Engineer: What is the target?

Analyst: A lipid/polyisoprenoid-binding YceI-like domain-containing protein from Bacteroidota. The site spans its greasy N-terminal helix, an acidic loop and parts of the main fold. Every structure and binding outcome here is predicted, not measured.

Engineer: The target sequence is: MNKLRHYSLAVLVAIIALTFNACKKDPKPEIPEEEIGKATLTFLEVEREAHGDHFHYNPIPDAKPETISFDSKGLAPVGTHMHLTAGKTYKLTLKSFDFANREMQQEFLSKHDIHQAFILGAPAGVLTYAYADRDKDNKKVNVGVTGYLTVDKASEGFTFRYVLRHLNPGVKANITAADWSDVNFASRFAGANDLDLKFELHPVAAGGHAH

Our starting design, a 76-residue minibinder, is: PIYLSLEEFAAGVAAAVAGNGLSAEEQNQRFLLLILAALNTPEVSDDDKRVGREVKASGDPDQRRRYLKLIVRKLF

Each trial mutates the reference, the best binder so far. What is the expected outcome of Ser5Thr, Ala14Asn and Asp47Ser?

Analyst: Probably unchanged binding, so the reference stays. Binder position 5 has no steady contact either way, while Asn14 gains a hydrogen bond to the backbone of target Glu30. Ser47 keeps the backbone hydrogen bond to target Arg102 and trades the salt bridge for a hydrogen bond. That charge pair seems dispensable here, though the other mutations could mask a cost.

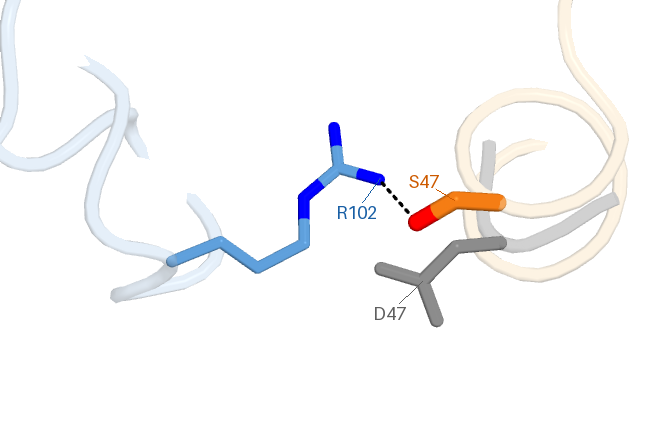
Asp47Ser beside target Arg102, with the old side chain gray, the new one orange and target residues blue. Dashes in these pictures mark polar contacts in a single prediction; only those that persist from model to model count as bonds in the text.

Engineer: Do Tyr3His, Leu34Gln and Arg50Ala enhance affinity?

Analyst: No, predicted affinity is diminished, and the variant cannot be placed confidently. In the reference, Tyr3 rests against target Leu4 and His6, Leu34 against target Leu18, and Arg50 sits near the like-charged target Arg102. Lost hydrophobic packing may outweigh any relief from repulsion.

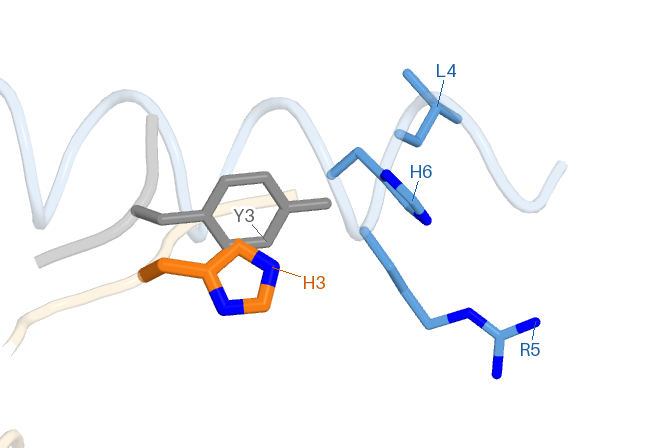
Tyr3His with target Leu4, Arg5 and His6.

Engineer: Is the variant with Leu4Met, Asn20Glu and Tyr67Met a stronger binder?

Analyst: Yes, it is predicted to be stronger and becomes the reference. In helix 4, Met67 lies against target Phe99 as the tyrosine did. Loop residue 4 loses its contact with target Ile15, and position 20 has no steady partner before or after. Binder Arg73 gains a hydrogen bond to the backbone of target Pro32, but binder Lys74 loses its salt bridge to target Glu107. No single mutation can take the credit.

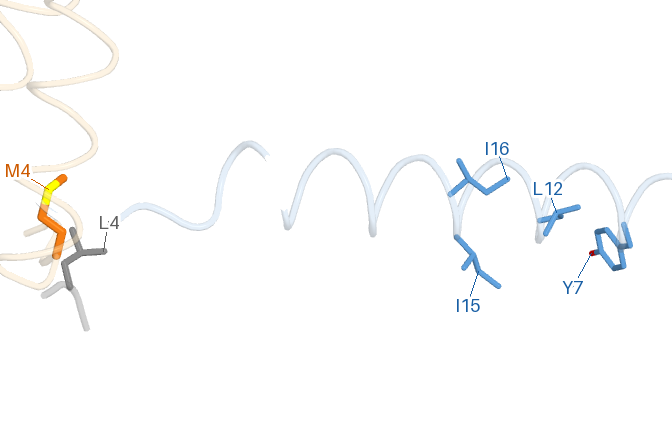
Leu4Met with target Tyr7, Leu12, Ile15 and Ile16.

Engineer: What do Glu7Ile and Asp47Glu do to binding?

Analyst: Decline, and the predicted drop is large. The reference's Glu7, in helix 1, touches target Pro29, while Asp47, in helix 3, grips target Arg102. The variant has no reliable placement, so its contacts cannot separate the mutations.

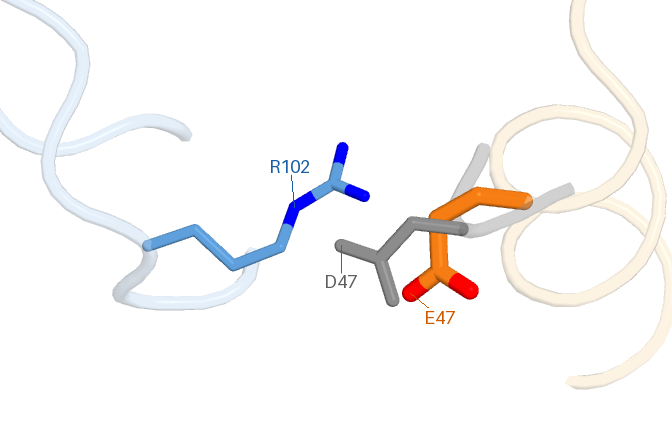
Asp47Glu near target Arg102, with the variant laid onto the earlier pose.

Engineer: Where does Asp47Glu alone fall: stronger, weaker or no change?

Analyst: Much weaker, by prediction. Yet Glu47 keeps the aspartate's packing, backbone hydrogen bond and salt bridge with target Arg102, so the contacts don't explain the loss. Since serine was tolerated earlier, I infer that a short side chain may matter more than charge.

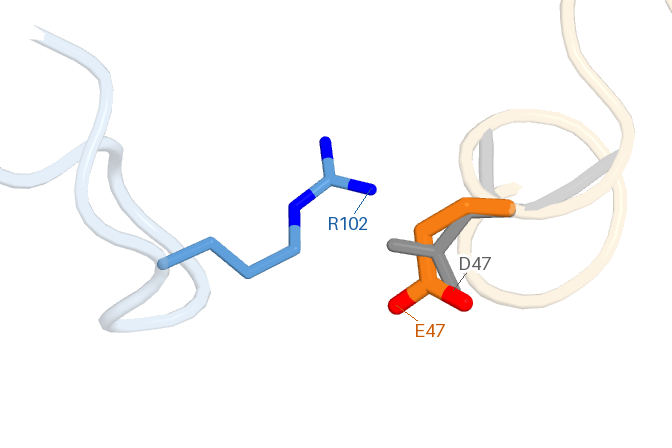
Asp47Glu beside target Arg102, with the old binder laid onto the new pose.

Engineer: How does a variant with Ala10Pro and Val51Ile compare with the reference?

Analyst: It is expected to bind far more weakly, and its position is uncertain. Binder Ala10 only grazes target Pro29, whereas Val51 nestles against target Phe99, Ala100 and Arg102. Proline could disrupt helix 1, or the larger isoleucine could crowd that loop.

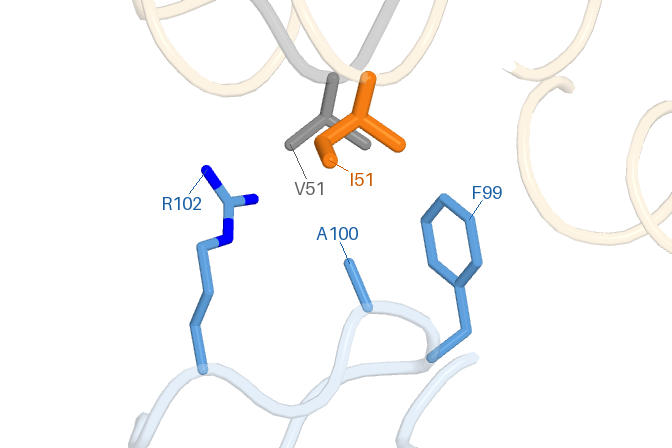
Val51Ile with target Phe99, Ala100 and Arg102, the variant laid onto the earlier pose.

Engineer: What should we expect from Leu36Asp and Arg66Lys?

Analyst: Probably improved binding, and both carry forward. Position 36, in helix 2, has no steady target contact with either residue. Lys66, in helix 4, leans on target Phe99 as the arginine did. Binder Phe76 gains a backbone hydrogen bond to target His166, but the mutated residues' own contacts don't account for the gain.

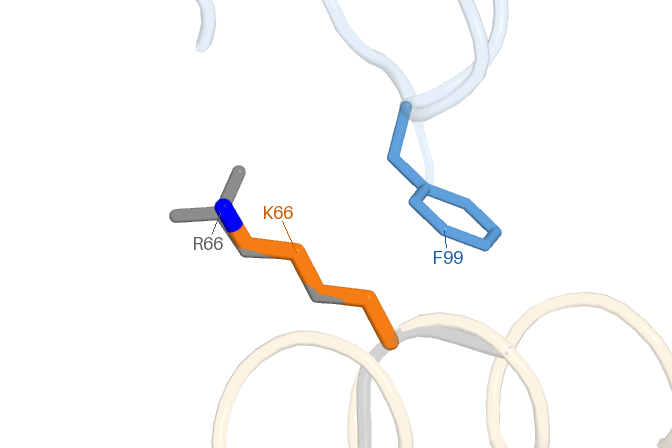
Arg66Lys beside target Phe99, with the old binder laid onto the new pose.

Engineer: Does Arg30Trp enhance affinity?

Analyst: No, computed affinity falls. Arg30, in helix 2, just brushes target Ala14 and Leu18, and tryptophan finds no steady partner. The binder shifts and loses its bond to target His166. Perhaps a rigid ring fits this edge less well than a flexible chain.

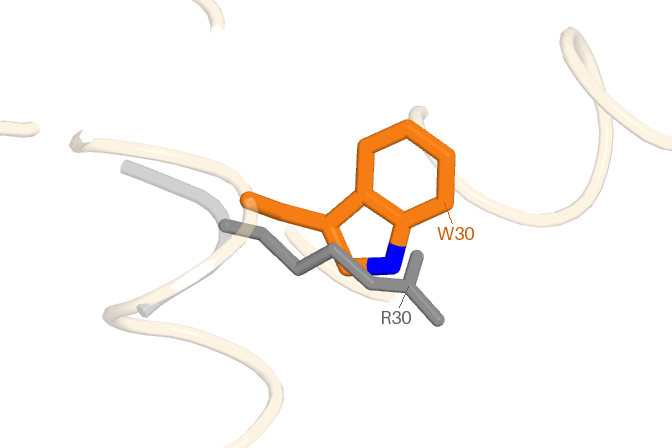
Arg30Trp, with the old binder laid onto the new pose and no target residue close enough to draw.

Engineer: Do Lys66Arg and Leu70Tyr make a stronger binder?

Analyst: No, a far weaker one is predicted, with no dependable placement. In the reference, both helix 4 residues touch target Phe99, and Leu70 also meets target Asp98. Tyrosine may be too bulky there, though the arginine could contribute.

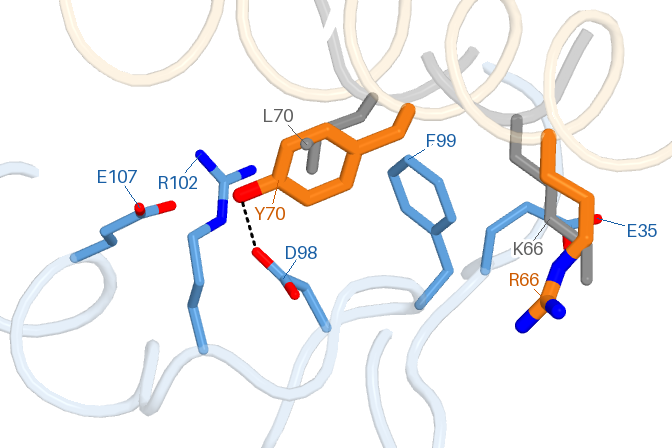
Leu70Tyr and Lys66Arg with target Glu35, Asp98, Phe99, Arg102 and Glu107.

Engineer: What verdict describes the effect of Ala14Gly and Arg30Pro?

Analyst: Decline, a steep one in the prediction. Binder position 14 has no steady contact either way, and Pro30 loses the arginine's light touch on target Ala14 and Leu18. The binder shifts, regaining the salt bridge to target Glu107 but losing the bond to target His166. Glycine and proline both tend to destabilize helices, so the fold may suffer.

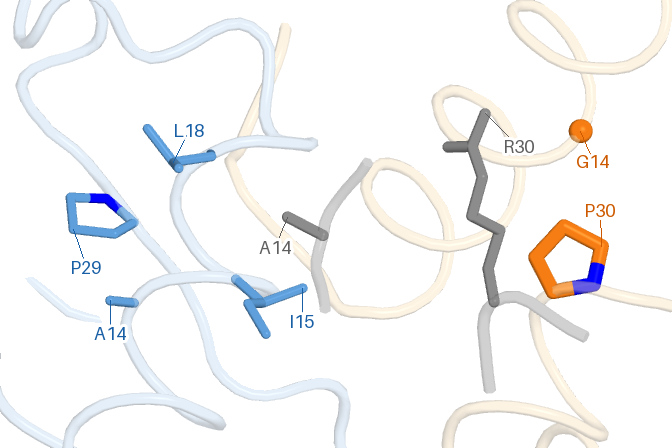
Arg30Pro and Ala14Gly with target Ala14, Ile15, Leu18 and Pro29.

Engineer: How would you sort Arg30Asn with Val55Tyr: stronger, weaker or no change?

Analyst: Predicted much weaker, and no convincing complex emerges. The reference's Arg30 skims the target's N-terminal helix, and Val55, in helix 3, sits against target Phe99. Asparagine suits helices poorly and tyrosine could crowd the ring, so either may be responsible.

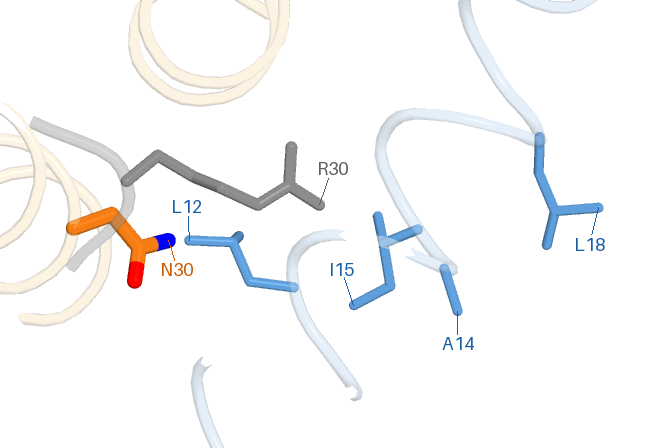
Arg30Asn with target Leu12, Ala14, Ile15 and Leu18.

Engineer: How does Lys69Arg bind compared with the reference?

Analyst: More tightly, according to the prediction, so it becomes the reference. Lys69, in helix 4, merely rests against target Pro32 and Glu35. Arginine hydrogen-bonds to the Pro32 backbone and forms salt bridges with target Glu34 and Glu35, plausibly because its broad guanidinium group can serve several acceptors. The binder shifts, losing the bond to target His166 but bringing its Arg65 and Lys66 against Glu34.

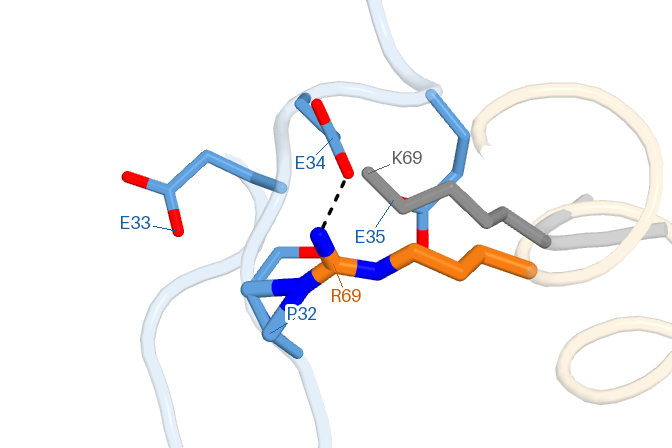
Lys69Arg with target Pro32, Glu33, Glu34 and Glu35.

Engineer: What is the expected outcome of Lys66Arg alone?

Analyst: Probably diminished binding. Lysine touches target Glu34 and Phe99, while arginine keeps only Phe99, and binder Arg73 loses its backbone hydrogen bond to target Lys111. The slimmer lysine seems to fit better, so equal charge does not make the two interchangeable.

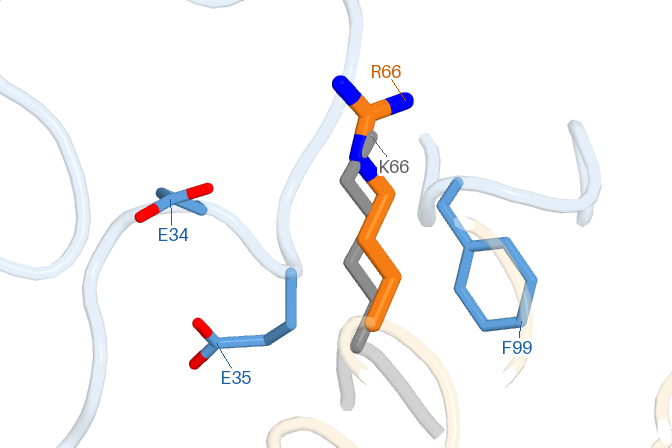
Lys66Arg with target Glu34, Glu35 and Phe99.

Engineer: Do Met4Leu, Arg69Lys and Leu70Met enhance affinity?

Analyst: No, predicted affinity drops sharply. Binder residue 4 gives up packing against target Tyr7 and Ile15 and only grazes Ile16. Lys69 keeps a salt bridge to target Glu35 but loses the bonds to Glu34 and the Pro32 backbone. Met70 retains target Asp98 and Phe99 but not Glu35. Undoing Lys69Arg probably contributes, though the others may too.

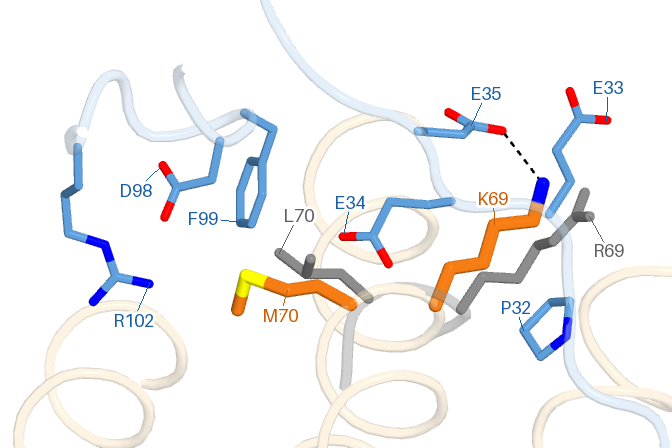
Arg69Lys and Leu70Met with target Pro32, Glu34, Glu35, Asp98 and Phe99.

Engineer: Is Leu70Phe a stronger binder?

Analyst: No, it is modelled as far weaker. Phenylalanine still meets target Asp98 and Phe99 but loses leucine's contact with Glu35, and binder Arg73 loses its backbone bond to target Lys111. With tyrosine and methionine also appearing in weaker variants, this spot seems to prefer leucine's compact, branched shape.

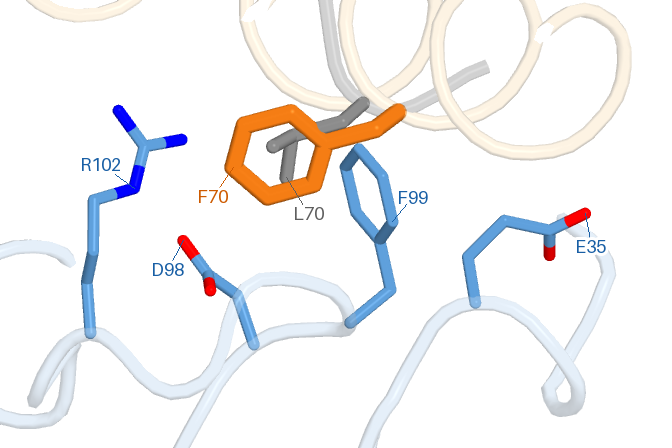
Leu70Phe with target Glu35, Asp98, Phe99 and Arg102.

Engineer: Which design is best overall?

Analyst: The one combining Leu4Met, Asn20Glu, Leu36Asp, Arg66Lys, Tyr67Met and Lys69Arg. It has a confidently modelled interface and is predicted to bind far better than the start.

Its sequence is: PIYMSLEEFAAGVAAAVAGEGLSAEEQNQRFLLLIDAALNTPEVSDDDKRVGREVKASGDPDQRRKMLRLIVRKLF

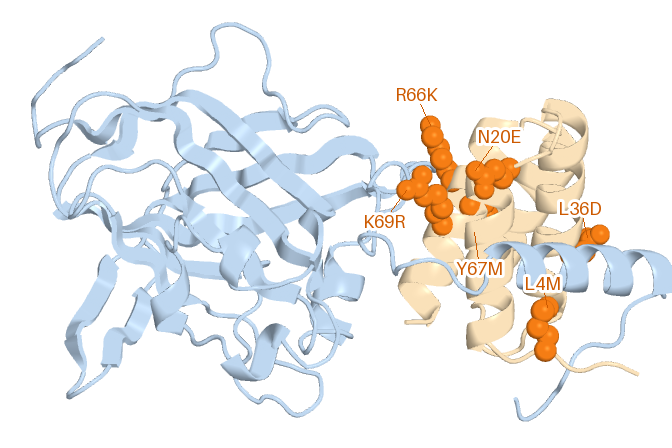
The final complex, with the target pale blue, the binder pale orange and side chains that differ from the start as orange spheres.

Engineer: What does this target want from a binder?

Analyst: The predictions favor positive charge along helix 4, facing the target's acidic loop: Arg69 against Glu34 and Glu35, supported by Arg65 and Arg73. Around target Phe99 they favor modest bulk, supplied by binder Val55, Met67, Leu70 and lysine rather than arginine at 66. Target Arg102 is met by binder Val51, Asp48 and a short polar residue at 47. Binder Ile2, Tyr3, Met4, Leu33 and Ala37 provide hydrophobic cover for the target's N-terminal region, with Arg30 at the edge.

The clearest things to avoid are glutamate at 47, phenylalanine at 70 and tryptophan at 30. Prolines within helices and other enlargements near target Phe99 also look unfavorable, though those appear only in combination.